# Interface mutations in a nanobody against a DUF2591 protein

The target is a DUF2591 domain-containing protein from Pseudomonadota, possibly represented here by a single domain.

Target sequence: MKSVNTRDLVGAALDWAVAMCEGLEPTITEGRRIWIGSKRPFDPSVSWADAGPIIAREAIGIRRHAGSHLWFAMRSADMGNGQTVDWAEHTVSGGKRYGGHSYQVHKRQQRFDGHTALIAAMRCWVGTKLGPTVEVPAVLI

Starting nanobody: QVQLQESGGGLVQAGGSLRLSCAASGSTSDFVLAGWYRQAPGKQREFVAISYIKFIDYAGSVKGRFTISRDNAKNTVYLQMNSLEPEDTAVYYCNVNQDGVQYWGQGTQVTVSA

Backbone model:
Amino acid sequence: MKSVNTRDLVGAALDWAVAMCEGLEPTITEGRRIWIGSKRPFDPSVSWADAGPIIAREAIGIRRHAGSHLWFAMRSADMGNGQTVDWAEHTVSGGKRYGGHSYQVHKRQQRFDGHTALIAAMRCWVGTKLGPTVEVPAVLI
Amino acid sequence: QVQLQESGGGLVQAGGSLRLSCAASGSTSDFVLAGWYRQAPGKQREFVAISYIKFIDYAGSVKGRFTISRDNAKNTVYLQMNSLEPEDTAVYYCNVNQDGVQYWGQGTQVTVSA
């Protein structure tokens, strides 16, 4: 086993970590592909068929960053779990305050990024279940 | 907040057995992950055993001698250690994961005399 940052999970390592979150019994092939039993591949990091049920069940919100070409994901249950701030504190030239608004501050560990929507979403689920680091088979690294 | 209490360590002769226990208090749900690690003097902490819900693995040096198990009703994780060797001498730590948060025990000393 090897410890890996959840935010760095890709490919078969990410797929395996998702299988652990789902309580599945995966088999690792020499091609670094995850199989559930002998019946089917399981690769939610690239397969909407595998990821979609998880995304829907857990209400994972997925959004593309404007201007960064990255995706981010966060569960709807975790939206608004951050600190509520009645006023945005900021320093402005001349000492003026910009308007007073209440807004939610999301915990950073509740939001996950990825180069694809599925990578972001599956990292989000692994991060929710297993936290910021995960133990994965060394063969998948 | 979850607190872990390890027990079952001590002094044993080579070839002997010990059973380590890791009792969790303050837990409200089952653990997705439980594991055992050890640290010998002057060495880095090393992996010993890990249990996901349907996946168990061991370090090569302990495979066939050590067994991880759980009693979810008691929120307790076990390490059965058989055929102990002097090289197994270390402080043993349990680790669990609950709701994305990792918790560590204080450690229990295992000493295996020749």
């Amino acid at each position: 086993m090897k410890s890996v940052n959840t935010r760095d999970l890709v490919g078969a390592a990410l797929d395996w970590a998702v299988a652990m979150c789902e309580g599945l019994e995966p088999t690792i092939t020499e091609g670094r592909r995850i199989w559930i039993g002998s019946k089917r591949p399981f690769d939610p990091s690239v397969s909407w068929a595998d990821a979609g049920p998880i995304i829907a069940r857990e209400a994972i919100g997925i959004r593309r960053h404007a201007g960064s070409h990255l995706w981010f994901a966060m569960r709807s249950a975790d939206m608004g779990n951050g600190q509520t701030v009645d006023w945005a504190e900021h320093t402005v030239s001349g000492g003026k305050r910009y308007g007073g608004h209440s807004y939610q501050v999301h915990k950073r560990q509740q939001r996950f990024d990825g180069h694809t929507a599925l990578i972001a979403a599956m990292r989000c689920w692994v991060g929710t279940k297993l936290g910021p680091t995960v133990e994965v088979p060394a063969v998948l690294i | 907040q979850v607190q872990l209490q390890e027990s079952g360590g001590g002094l044993v002769q080579a070839g002997g057995s010990l059973r380590l226990s890791c009792a969790a208090s303050g837990s409200t749900s089952d653990f997705v992950l439980a594991g055992w690690y050890r640290q010998a003097p002057g060495k880095q902490r090393e992996f010993v055993a890990i249990s996901y819900i349907k996946f168990i693995d061991y370090a090569g040096s302990v495979k066939g001698r050590f067994t991880i198990s759980r009693d979810n009703a008691k929120n307790t994780v076990y390490l059965q250690m058989n055929s102990l060797e002097p090289e197994d001498t270390a402080v043993y730590y349990c680790n669990v994961n609950q709701d994305g948060v990792q918790y560590w025990g204080q450690g229990t000393q295992v000493t295996v005399s020749a």

Numbering runs sequentially along each chain and follows no antibody scheme. The site combines a hydrophobic patch, formed by target M1 and the helical residues W16, M20 and L130, with a strand bearing T133 and E135. The nanobody's CDR2 loop covers the patch, while CDR3 reaches target L130 and T133.

All structures and binding changes described here come from a model's prediction for each variant, and none is measured. Each candidate is built on and compared with the baseline, the best design so far.

## Y52F, D57E and G100R

Nanobody Y52 lies against target W16, M20 and L130 and hydrogen-bonds to the E135 backbone. D57 touches target M1, and G100 skims target residues 127–132.

With the three mutations, predicted binding is far weaker, and no reliable complex emerges. Losing the tyrosine hydroxyl or crowding the glycine's position could each be responsible.

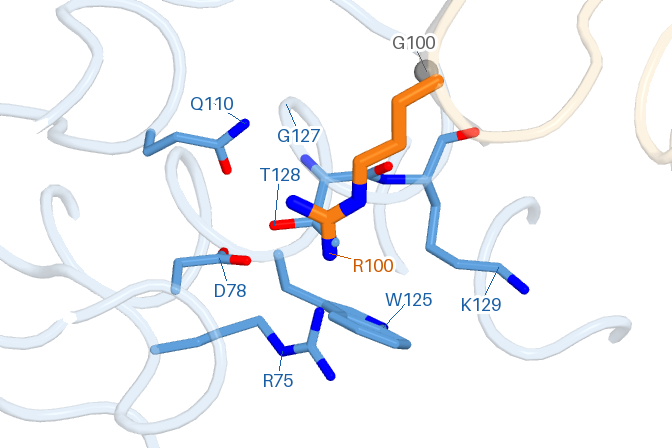
G100R overlaid on the baseline pose near target D78, T128 and K129, with the old side chain gray, the new one orange and target residues blue. In every panel, a dashed line is a polar contact in that particular model; the text follows the consensus of the predictions, so the two can differ.

## V32G, F55G and N97R

Both V32 and N97 contact target L130, the asparagine also bonding to its backbone, while F55 covers target M1, W16 and M20.

This candidate is predicted to bind far more weakly, and its placement is uncertain. The glycines remove hydrophobic surface and may loosen the loops, obscuring any effect of the arginine.

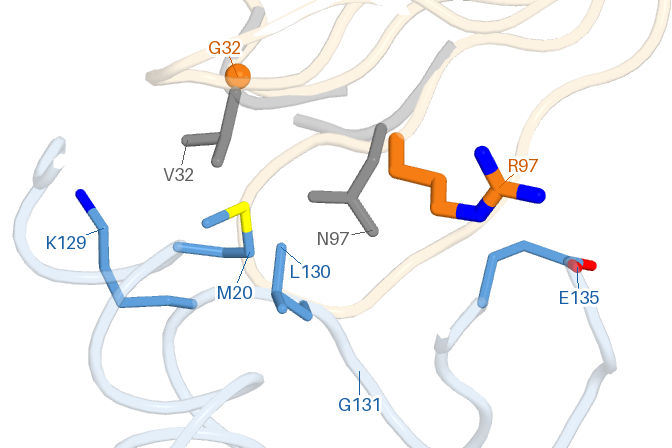
N97R and V32G overlaid on the baseline pose near target M20, L130 and E135.

## D57S and N97R

Here N97, the partner of target L130, changes together with D57, which adjoins target M1.

Predicted binding becomes far stronger, making this the baseline. In a shifted pose, R97 still touches target L130, bonds to the T133 backbone and forms a salt bridge with E135. S57 stays on target M1, and V32 gains target K129. Arginine's reach and charge plausibly suit the acidic strand, although the serine may share the credit.

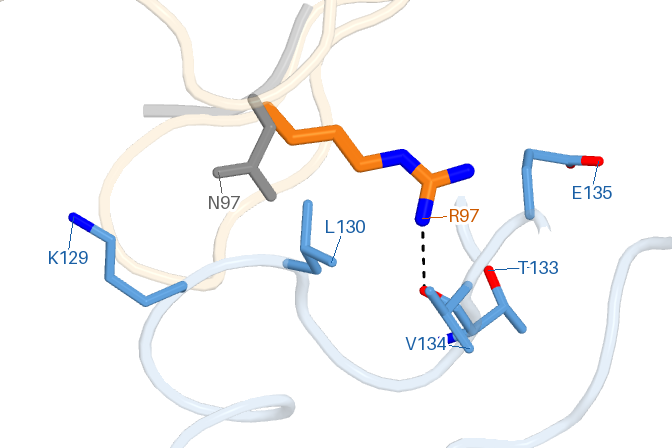
N97R near target L130, T133 and E135, with the earlier nanobody overlaid on the new pose.

## V32I, L33Y and Q102E

V32 rests against target K129 and L130, L33 only grazes target L130 and E135, and Q102 hydrogen-bonds to target T133.

Predicted binding is essentially unchanged, so the baseline stands. I32 adds target C21 and Y33 meets target E135, but E102 loses its hydrogen bond. The pose also shifts, costing target E135 its contact with nanobody I50 and its salt bridge to R97. Gains and losses may cancel.

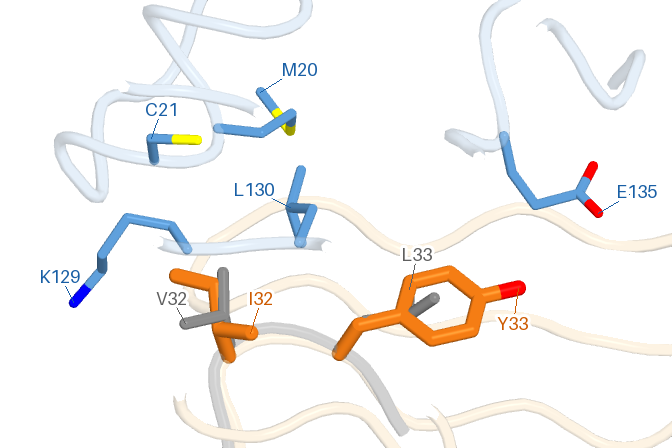
V32I and L33Y beside target C21, K129, L130 and E135.

## D30S, L33F and R97K

D30 has no lasting partner, L33 sits at the fringe of target L130 and E135, and R97 supplies the salt bridge to that glutamate.

The result is stronger predicted binding, and all three mutations are carried forward. The pose adjusts, with F33 against target E135 and S30 still free. K97 keeps target L130 and the T133 backbone bond but lacks the salt bridge, while V32 and I50 lose target K129 and E135, respectively. The new ring may outweigh these losses, though its effect is not isolated.

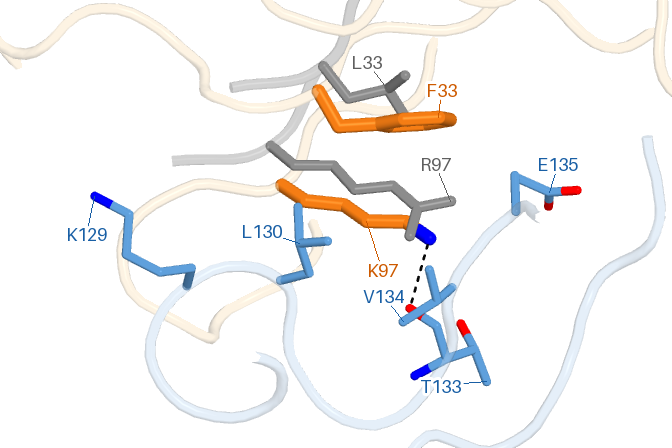
R97K and L33F beside target L130, T133 and E135.

## S57R and G100L

S57 touches target M1, while G100 makes main-chain hydrogen bonds with target T128 and K129.

Binding is predicted to be weaker, and neither mutation is kept. R57 remains on target M1. L100 reaches target Q110, F112 and T128, but the shifted loop loses its bonds to target K129 and R108. Other bonds form, yet apparently fail to compensate for disturbing the glycine's close fit or for the larger residue at 57.

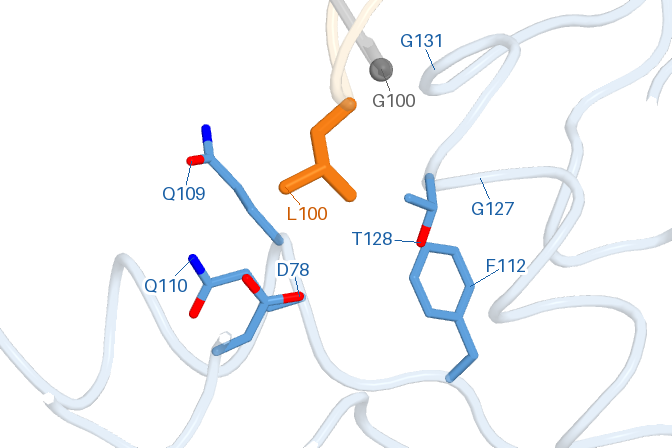
G100L among target Q110, F112 and T128.

## Y52E and Q102L

Y52 spans the hydrophobic patch and the target E135 backbone. Q102 now lies against target H106 and P132 and hydrogen-bonds to L130 and T133.

Far weaker predicted binding follows, without a dependable pose, and the baseline is retained. Glutamate probably fits poorly on the nonpolar patch, and leucine cannot make glutamine's side-chain hydrogen bonds.

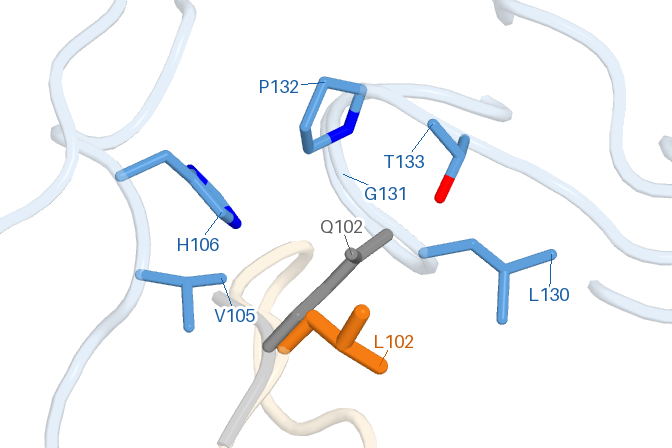
Q102L overlaid on the baseline pose near target H106, P132 and T133.

## S57A and K97R

S57 adjoins target M1, and K97 contacts target L130 and the T133 backbone.

The pair strengthens predicted binding and enters the baseline. R97 restores the salt bridge to target E135, while V32 regains target K129 and I50 regains target E135. The broad guanidinium group may engage backbone and carboxylate together more readily than lysine does. A57 also offers target M1 a small nonpolar neighbour, so either mutation could contribute.

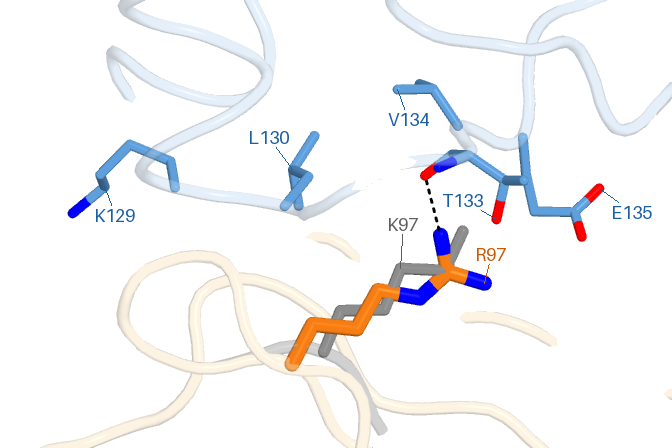
K97R beside target L130, T133 and E135.

## I50F and R97W

I50 touches target M1 and E135, and R97 engages target L130, T133 and E135.

Predicted binding is far weaker, and the candidate is set aside. With no trustworthy pose, the cause is uncertain, but tryptophan cannot form the salt bridge, and two added aromatic groups may crowd target E135.

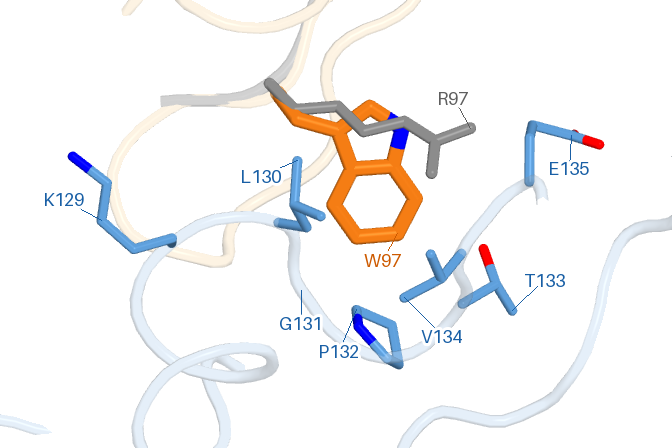
R97W overlaid on the baseline pose near target L130, T133 and E135.

## I50R and G100Y

These mutations replace I50, beside target M1 and E135, and G100, bonded to the backbone of target T128 and K129.

The baseline holds, as predicted binding is much weaker. Y100 makes extensive contacts, including hydrogen bonds to target D78 and T128. However, the pose shifts: nanobody positions 33, 50 and 52 lose their interactions with target E135, and F47 leaves target M1. The added contacts seem a poor exchange for the core ones.

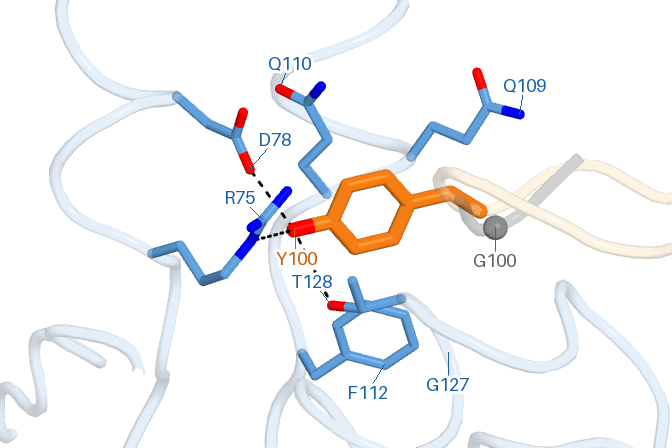
G100Y among target D78, Q110, F112 and T128.

## V32L, D99E and Q102L

V32 contacts target K129 and L130, the D99 backbone bonds to target R108, and Q102 bonds to target H106, L130 and T133.

This combination weakens predicted binding and is dropped. L32 adds target C21, E99 forms a salt bridge with target K129, and L102 lies against target G131 and P132. The likely cost is the loss of the glutamine's hydrogen bonds and of the bridge from R97 to target E135.

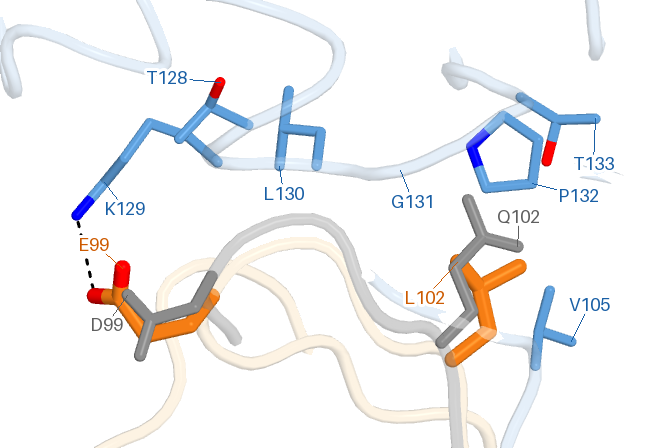
Q102L and D99E near target K129, G131, P132 and T133.

## K54Y and R97M

K54 leans on target E25, while R97 links target L130, T133 and E135.

Predicted binding proves far weaker, leaving the baseline in place. The nanobody adopts a different pose, with M97 on target I62 and Y54 lacking a stable partner. Removing the charge at 97 may release an anchor, although the tyrosine could also matter.

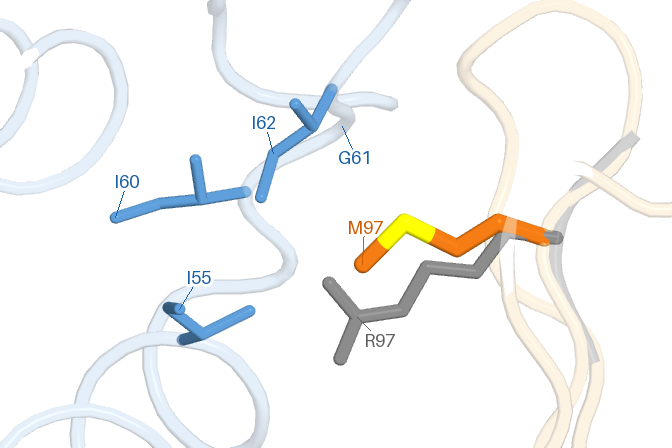
R97M near target I60 and I62, with the earlier nanobody overlaid on the new pose.

## F33Y and F55P

F33 lies against target E135, and F55 covers target M1, W16 and M20.

The candidate is discarded with far weaker predicted binding. Y33 touches target L130 and E135, while P55 keeps target M20 but trades M1 and W16 for E25. The pose shifts, and nanobody R97 loses its salt bridge. Proline probably covers the patch poorly and may distort CDR2.

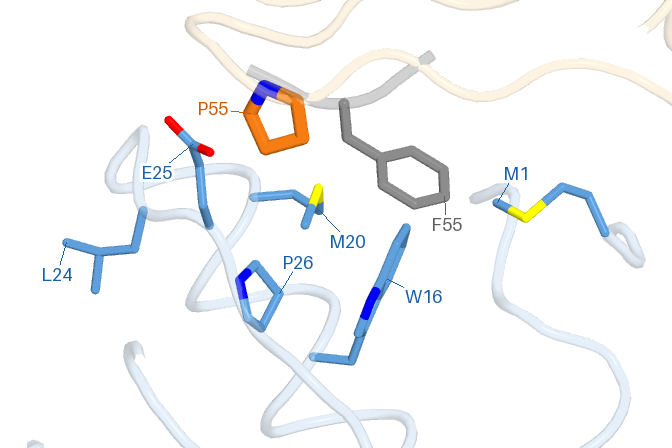
F55P beside target M1, W16, M20 and E25.

## F33R, I53R and D99Q

In the baseline, F33 meets target E135, I53 touches target G23, and the D99 backbone bonds to target R108.

Binding is predicted to be far weaker, and none of the three is retained. No reliable arrangement is available to explain why, but adding positive charge near target E135 does not appear sufficient in itself.

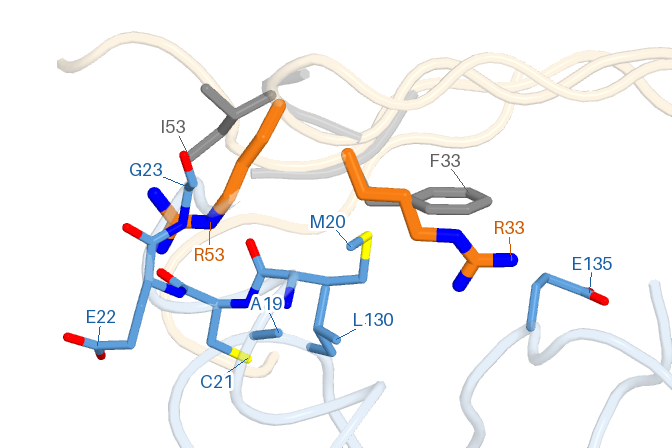
F33R and I53R overlaid on the baseline pose near target G23, L130 and E135.

## A57D and Y103F

A57 contacts target M1, and nanobody Y103 brushes the target's own Y103 and Q104.

Weaker predicted binding leaves the baseline unchanged. D57 still touches target M1, and nanobody F103 has no persistent contact. As the pose shifts, CDR3 loses its contacts with target R108 and a bond to H106. A carboxylate beside methionine may be unfavorable, consistent with the earlier gain involving D57S, but Y103F cannot be excluded.

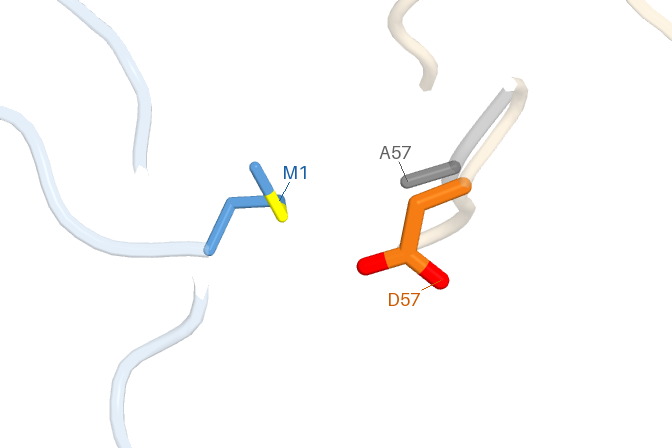
A57D beside target M1.

## D30S, L33F, D57A and N97R in the complex

The best design overall is the candidate produced by S57A and K97R. It differs from the start by D30S, L33F, D57A and N97R, with far stronger predicted binding and a confidently modelled interface.

Final nanobody: QVQLQESGGGLVQAGGSLRLSCAASGSTSSFVFAGWYRQAPGKQREFVAISYIKFIAYAGSVKGRFTISRDNAKNTVYLQMNSLEPEDTAVYYCNVRQDGVQYWGQGTQVTVSA

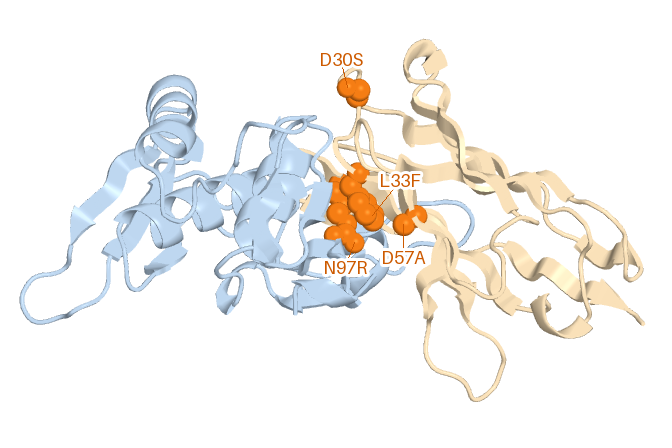
The whole final complex, with the target pale blue, the nanobody pale orange and side chains that differ from the start as orange spheres.

## What the target wants from a binder

The predictions favor aromatic nanobody residues Y52 and F55 over the hydrophobic patch, with a small, uncharged residue at 57 beside target M1. Around target E135, they favor arginine at 97 for the salt bridge, supported by packing from F33 and I50 and a hydrogen bond from Y37. In CDR3, glycine at 100 and glutamine at 102 supply hydrogen bonds along target residues 128–133.

Because the mutations come in groups, these preferences remain inferences. The predictions argue against removing the CDR2 rings, enlarging positions 50 or 100, placing charge at 57, or making 97 or 102 hydrophobic. Above all, they favor preserving the interactions at the patch and target E135 over collecting new contacts elsewhere.